# What a nuclear transport factor 2 family protein asks of a nanobody

The target is a nuclear transport factor 2 family protein from Alteromonas, and the binder is a nanobody; residues are numbered sequentially along each chain.

Target sequence: MHPVDEFCKYFEQFHKSPSENLRKFYTKDVEFIDPMNHLRGLAEINAYFTKFNEKVAACTFDIFSVDKCLNKEHDSYYISWTINLSLRSDPTKLIQSDGVTHLKVNKTGIFYHRDYFDVGQLVYENIPLLKWIIKAIKTRLRDT

Starting nanobody sequence: EVQLVESGGGLVQAGGSLRLSCVASGITLKNTFMAWYRQPPGNERDWVATIFPGDTFYADSVKGRFTVSRDNAKNTLYLQMNSLEPEDTATYYCWDLIRKIWGQGTLVTVSS

This is the structural model for those sequences.
């Protein structure tokens, strides 16, 4: 199975995916970047995913496009998704956010992973007062 | 079109049991986020239980007495209600957390 297909399968039910399956699609020295982290190698990625999943009741990704871009040195993919996230602290609430993952792939697997998503949207939905303040700021910025 | 249809409500004596069903059409329940709510007469809807991929959660008032489950082959969500009390009297609704869709409800009446 192609590394990008294994990647998508892994993230469809992210909270249930075992850490040993990372090796099916990542290279040993993969670089992982998101708005809050810059990680290198499977050990750091596994530690980060484990810590994230400690607070999670469920985390799934609905993938609605996989776009391949050609490059002289490697294949590049952009994966568009919506995260469905529920925390153990409030099982009545579902948090959803859209994002994009940029992957770079070589003969041995995915060696580069970068997520683009709105951290503010994910954070402020759990802090109602902060949510109101951030919304007010965004409204003023768009009106100017 | 997504539809949720509850059934299995009725009159039951205190201490009895009922199993509610929520049949989904237009979606597959296997990978979705579902909940049961109830609305006592003259009151607001209260959360009862949630079923996520791989986990379940319960309101304190029903913990140990109610069990939520899913049958993927029948595309049906269940609520098994045991040791029913008069305070459990309500219209019970299933809820799709992703699509924000309610079922029509099924009435459960628990008599003393």
């Amino acid at each position: 199975m192609h590394p990008v297909d294994e990647f998508c399968k892994y993230f469809e039910q992210f909270h249930k995916s075992p850490s040993e399956n990372l090796r099916k699609f990542y290279t040993k020295d993969v670089e992982f970047i998101d708005p809050m982290n810059h990680l290198r190698g499977l050990a750091e990625i596994n530690a980060y995913f484990t810590k994230f999943n400690e607070k999670v009741a469920a985390c799934t990704f609905d993938i609605f496009s996989v776009d391949k871009c050609l490059n002289k040195e490697h294949d590049s993919y952009y994966i568009s998704w919506t995260i469905n996230l529920s925390l153990r602290s409030d099982p009545t609430k579902l948090i959803q956010s859209d994002g994009v993952t940029h992957l770079k792939v070589n003969k041995t697997g995915i060696f580069y992973h970068r997520d683009y998503f709105d951290v503010g949207q994910l954070v402020y939905e759990n802090i109602p007062l902060l949510k109101w303040i951030i919304k007010a700021i965004k409204t003023r910025l768009r009106d100017t | 079109e997504v539809q949720l249809v509850e059934s299995g409500g009725g009159l039951v004596q205190a201490g009895g049991s009922l199993r509610l069903s929520c049949v989904a059409s237009g979606i597959t329940l296997k990978n979705t986020f579902m909940a049961w709510y109830r609305q006592p007469p003259g009151n607001e809807r209260d959360w009862v239980a949630t079923i996520f991929p791989g986990d379940t959660f319960y309101a304190d008032s029903v913990k140990g007495r109610f069990t939520v489950s899913r049958d993927n082959a029948k595309n049906t969500l269940y609520l098994q209600m045991n040791s029913l009390e008069p305070e459990d009297t309500a219209t019970y609704y299933c809820w799709d957390l992703i699509r924000k869709i309610w079922g029509q409800g099924t009435l459960v009446t628990v008599s003393s």

Every structure and every outcome described here was computed, and none was measured in a laboratory.

## CDR2 and CDR3 beside the target's loop and strands

The first variant carried P53→E in CDR2 and L97→F in CDR3. It was far inferior to the parent, the starting design, by the score. In the parent, P53's backbone hydrogen bonded to the target's H15, and L97 sat against the target's L94. The model could not place the variant reliably, so the new contacts are unknown. The larger ring at 97 may have fitted poorly, but the acidic E53 arrived with it, and the two effects cannot be separated. The starting design remained the parent.

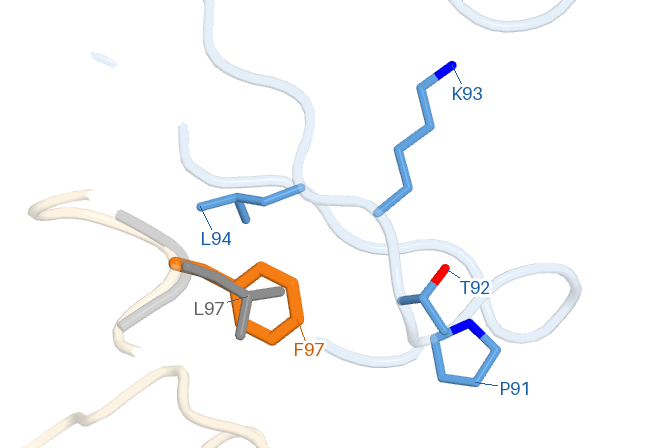
L97→F beside the target's P91, T92, K93 and L94, with the old side chain gray, the new one orange and the target blue, laid onto the parent's pose. The close-ups each come from a single predicted structure, whose polar contacts are dashed; the text counts only contacts that most of the models share.

The next variant paired F33→L in CDR1 with F57→Y in CDR2, and by the score it was far inferior. F33 had been buried among the target's A58, T60, N84 and L94, while F57 lay against A57 and P91. Again there was no trustworthy placement to compare. Leucine is greasy but lacks phenylalanine's flat ring, which may have left the F33 site poorly filled. The parent was kept.

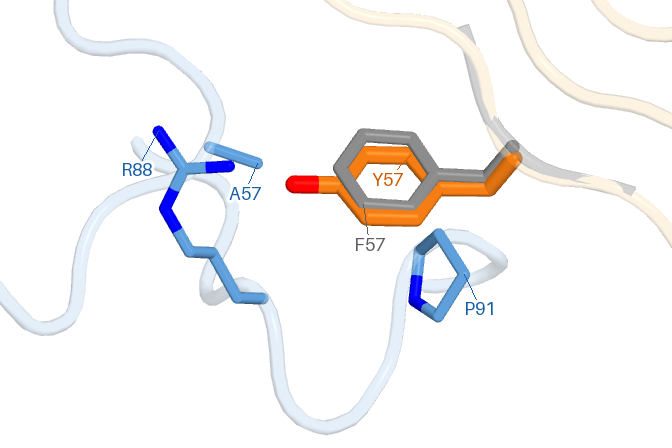
F57→Y beside the target's A57, R88 and P91, laid onto the parent's pose.

## The tip of CDR2 beside Q13 and K16

L29→G in CDR1 and G54→Y in CDR2 came next, and this variant was superior to the parent by the score. Residue 29 had no lasting contact with the target before or after. G54 had only grazed the target's K16, whereas Y54 lay against Q13 and K16 and hydrogen bonded to Q13. In exchange, N31 lost its hydrogen bond to Q13, and P53 lost its backbone hydrogen bond to H15. A tyrosine offers both a broad ring and a polar hydroxyl, which probably helped here, though the share owed to L29→G is unknown. Both changes were carried forward.

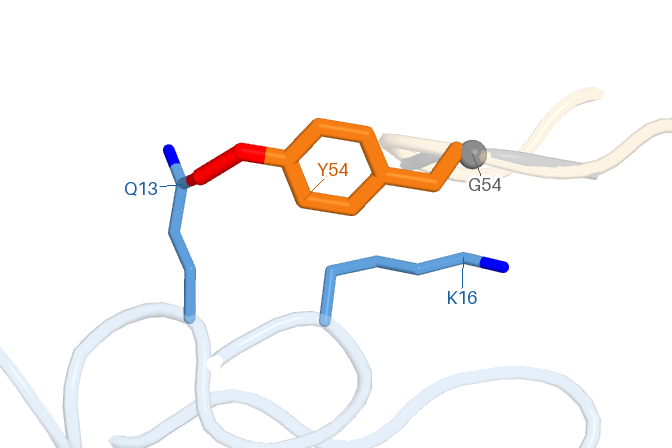
G54→Y beside the target's Q13 and K16.

With that variant as the parent, F33→R and F57→L were tried together. The result was far inferior by the score, with no dependable pose. F33 still occupied the site formed by A58, T60, N84 and L94, and F57 still covered A57 and P91. Placing a charged arginine in a largely greasy site is a likely cost, but F57→L also removed a ring. Neither change was kept.

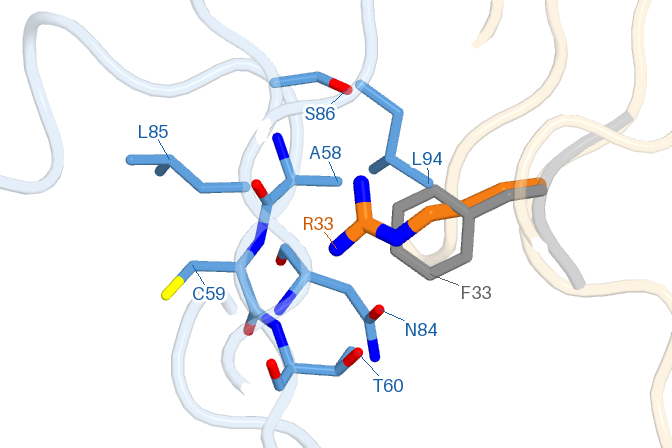
F33→R beside the target's A58, C59, T60, N84, L85, S86 and L94, laid onto the parent's pose.

P53→V and L97→G followed, and they too scored far inferior to the parent. P53 now made only marginal contact with the target's A58 and T60, while L97 rested on L94. The variant's placement was too uncertain to read. Glycine has no side chain with which to cover L94, a plausible part of the loss. The parent stood.

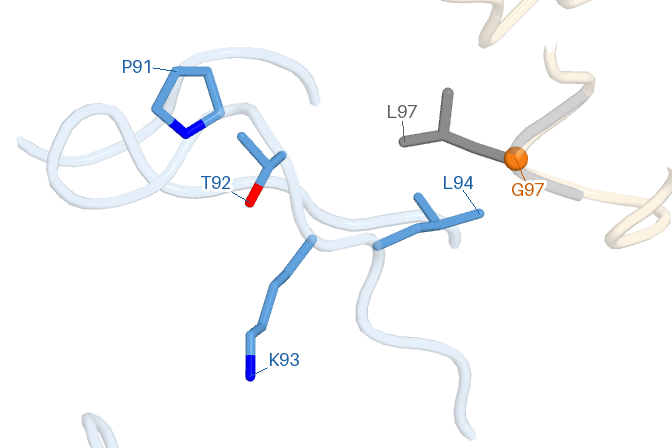
L97→G beside the target's P91, T92, K93 and L94, laid onto the parent's pose.

## CDR3 beside the 91–94 loop

The next variant combined F57→Y with L97→M, and it was superior to the parent by the score. Y57 kept the contacts of F57, against A57 and P91. M97 reached further than L97 had, touching T92 and K93 as well as L94. N31 gained contact with T60, while Y54 gave up its hydrogen bond to Q13. Methionine's long, flexible side chain may suit this loop, although the two changes were not tested apart. Both became part of the parent.

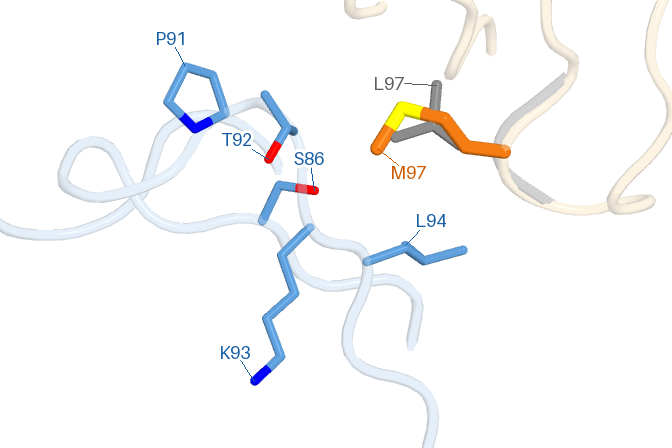
L97→M beside the target's S86, P91, T92, K93 and L94.

Two tryptophans were then introduced in CDR2, F52→W and Y57→W. The variant was far inferior by the score. F52 had nestled among A57, A58, S86 and P91, next to Y57 on A57 and P91. No credible pose emerged for the replacements. Two bulkier side chains in adjoining sites may simply have been too large. The parent was unchanged.

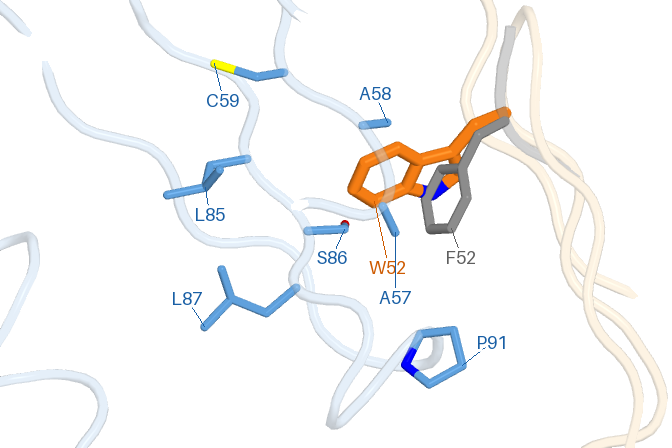
F52→W beside the target's A57, A58, C59, L85, S86, L87 and P91, laid onto the parent's pose.

## CDR1 beside T60, F61 and D62

N31→K in CDR1 and D55→V in CDR2 gave a variant that was inferior to the parent by the score, though not by the widest of margins. N31 had hydrogen bonded to Q13 and touched T60. K31 kept T60, hydrogen bonded to the backbone of F61 and formed a salt bridge with D62. D55 had only brushed H15 and A57, and V55 only brushed A57. Y54 even regained its hydrogen bond to Q13. These contacts look richer, so they do not explain the lower ranking. Neither change was adopted.

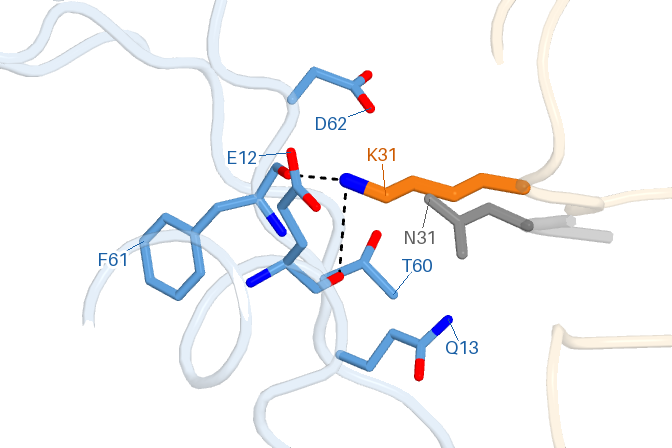
N31→K beside the target's E12, Q13, T60, F61 and D62.

The following variant carried F33→Y and I98→T, and it was far inferior by the score. Y33 hydrogen bonded to T60 and stayed against N84 and L94, but no longer covered A58. I98 had rested on L94; T98 merely skimmed L94 and Q96. Hydrogen bonds appeared from Y54 to Q13, D55 to H15 and Y57 to the backbone of A57, while N31 lost T60 and F52 lost P91. The smaller, more polar threonine probably weakened the greasy contact at L94, but the role of Y33 remains tangled with it. The parent was retained.

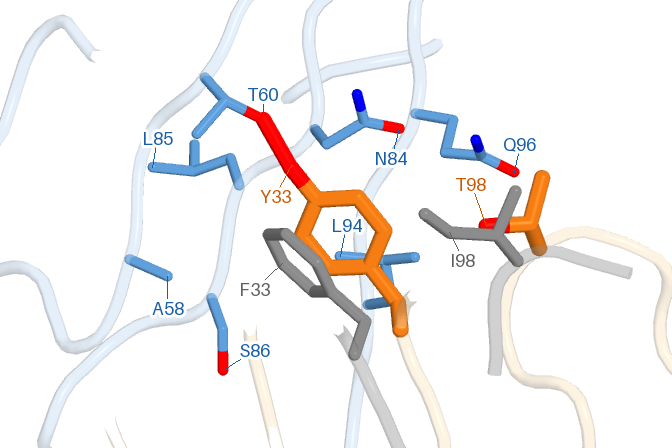
F33→Y and I98→T beside the target's A58, T60, N84, L85, S86, L94 and Q96.

T50→F and Y54→E, both in CDR2, came next and left the variant far inferior by the score. T50's side chain had hydrogen bonded to the backbone of P91, and Y54 had lain on Q13 and K16. The variant had no reliable pose. Phenylalanine cannot make a side-chain hydrogen bond like threonine's, which may account for part of the drop. Both changes were dropped.

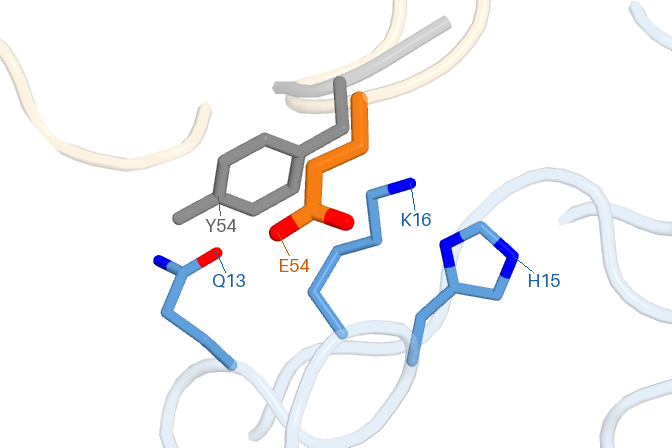
Y54→E beside the target's Q13, H15 and K16, laid onto the parent's pose.

## CDR2 beside A57, R88 and P91

M34→I in CDR1 and Y57→F in CDR2 were paired next, the latter restoring the starting residue. By the score, this variant was superior to the parent. Residue 34 had no lasting target contact in either version. F57 held A57 and P91 and added R88. Elsewhere, the binder's K30 lay against Q13, hydrogen bonded to the backbone of F61 and formed a salt bridge with D62, while N31 lost its packing against T60. The new pairing of opposite charges plausibly helped, but which change brought it about is unclear. Both were carried forward.

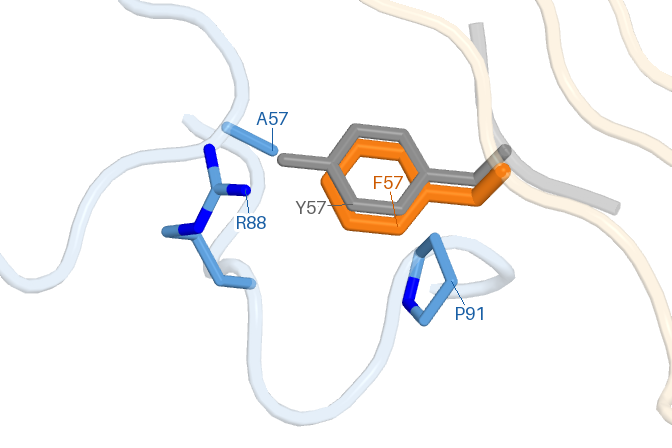
Y57→F beside the target's A57, R88 and P91.

F33→V and M97→I were tried on this new parent, and the variant was far inferior by the score. F33 now touched S86 in addition to A58, T60, N84 and L94, and M97 spanned T92, K93 and L94. The replacements had no dependable placement. Valine is much smaller than phenylalanine and may have left space unfilled, with the effect of I97 unresolved. The parent stayed in place.

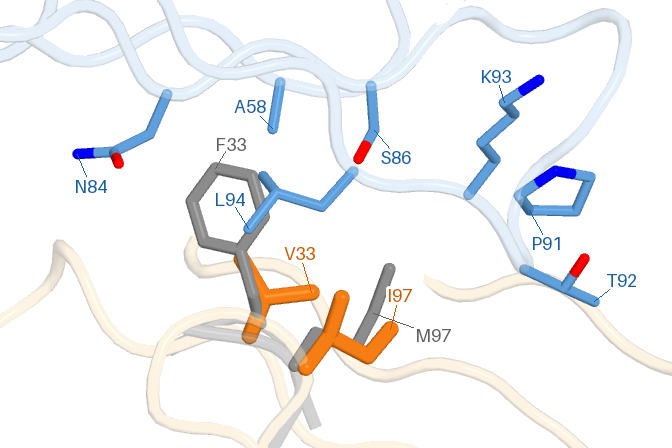
F33→V and M97→I beside the target's A58, N84, S86, P91, T92, K93 and L94, laid onto the parent's pose.

F33→Y returned, this time with Y54→P in CDR2, and again the variant was far inferior by the score. Y54 had been resting on H15 and K16. Without a trustworthy pose, the lost contacts cannot be traced. Proline lacks the aromatic ring that Y54 had laid there, a likely handicap. The parent did not change.

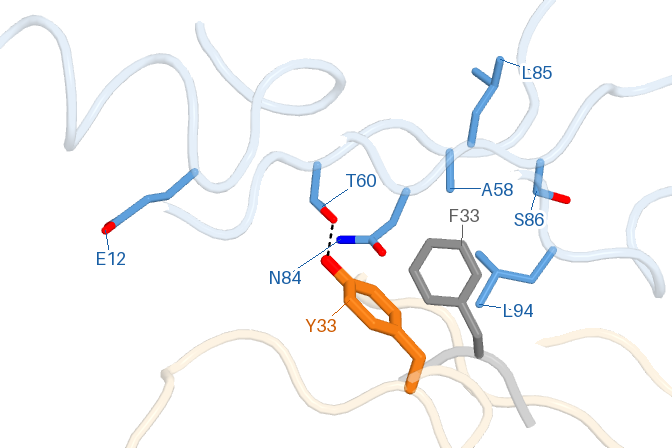
F33→Y beside the target's E12, A58, T60, N84, L85, S86 and L94.

## CDR3 and its neighbors in CDR1 and CDR2

N31→G and M97→Y made a variant that was far inferior by the score. Y97 kept T92, K93 and L94 and added a hydrogen bond to the backbone of P91. G31, however, had no lasting contact where N31 had hydrogen bonded to T60 and D62. K30 lost its packing on Q13 and its salt bridge with D62, and T50 lost its bond to P91. Glycine has no side chain to replace asparagine's polar contacts, which fits the loss. The parent was kept.

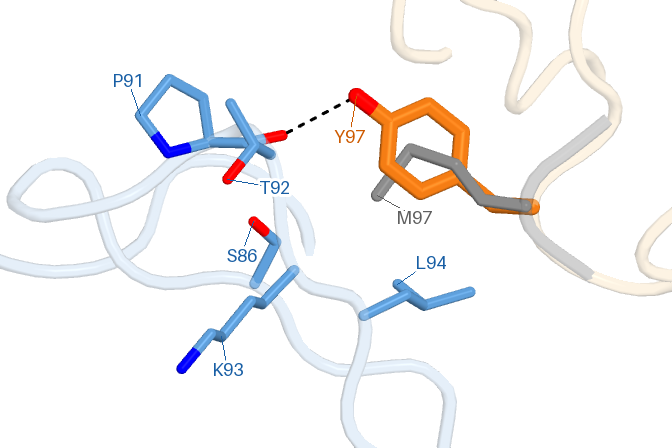
M97→Y beside the target's S86, P91, T92, K93 and L94.

Y54→G and M97→L, both returns to starting residues, produced another variant far inferior by the score. G54 scarcely met K16, and L97 covered K93 and L94 but not T92. P53 regained its backbone hydrogen bond to H15, yet K30 lost its contacts with Q13, F61 and D62. The lost tyrosine ring is one plausible cause among several. Neither change was carried forward.

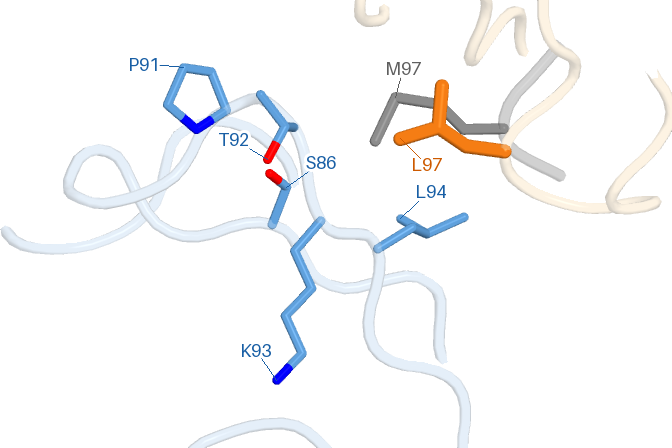
M97→L beside the target's S86, P91, T92, K93 and L94.

F57→W and I98→D were then combined, and the variant was far inferior by the score. W57 met the same residues as F57: A57, R88 and P91. D98 hydrogen bonded to Q96 but gave up I98's packing on N84 and L94. D55 gained a salt bridge with K16, while K30 lost Q13 and the backbone of F61, and N31 lost T60. A charged aspartate in place of greasy isoleucine is a likely liability. The parent remained.

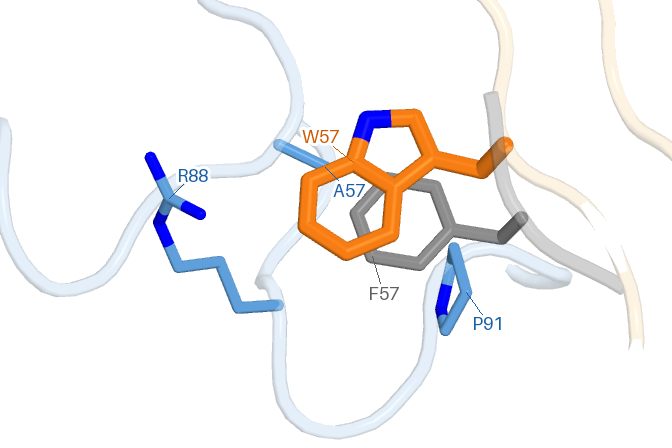
F57→W beside the target's A57, R88 and P91.

## The complete interface

The overall best was therefore the variant that introduced M34→I and Y57→F. It differs from the starting design by L29→G, M34→I, G54→Y and L97→M, and was far superior to it by the score.

Final nanobody sequence: EVQLVESGGGLVQAGGSLRLSCVASGITGKNTFIAWYRQPPGNERDWVATIFPYDTFYADSVKGRFTVSRDNAKNTLYLQMNSLEPEDTATYYCWDMIRKIWGQGTLVTVSS

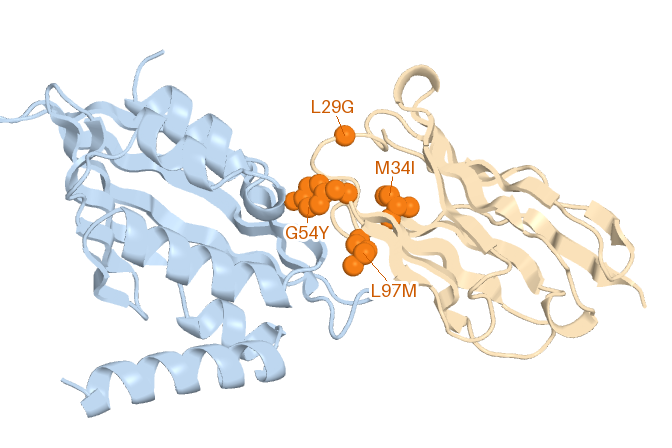
The whole final complex, with the target pale blue, the binder pale orange and the side chains that differ from the start shown as orange spheres.

## What this target wants from a binder

The predictions favor phenylalanine at position 33, set among the target's A58, T60, N84, S86 and L94. Leucine, valine, arginine and tyrosine all accompanied large losses, though always with a second change. Position 57 accepted phenylalanine or tyrosine against A57 and P91; variants with leucine or tryptophan there fared badly, again in company. F52 is best left alone, since its only replacement, tryptophan, came with another tryptophan at 57.

At 54, tyrosine is favored near H15 and K16, while glutamate, proline and glycine came with large losses. At 97, methionine is the best-supported choice along T92, K93 and L94. At 98, greasy isoleucine is favored over threonine or aspartate. None of these preferences was isolated from its partner change.

Polar and charged contacts frame this greasy center. The predictions favor keeping T50 for the backbone of P91, N31 for T60 and D62, K30 for D62, and D55 for R88. K30 was never changed, however, so its value is inferred from contacts alone. The lysine at 31 is a useful caution: it gained a salt bridge, yet its variant ranked lower. More contacts in a model do not guarantee a better design.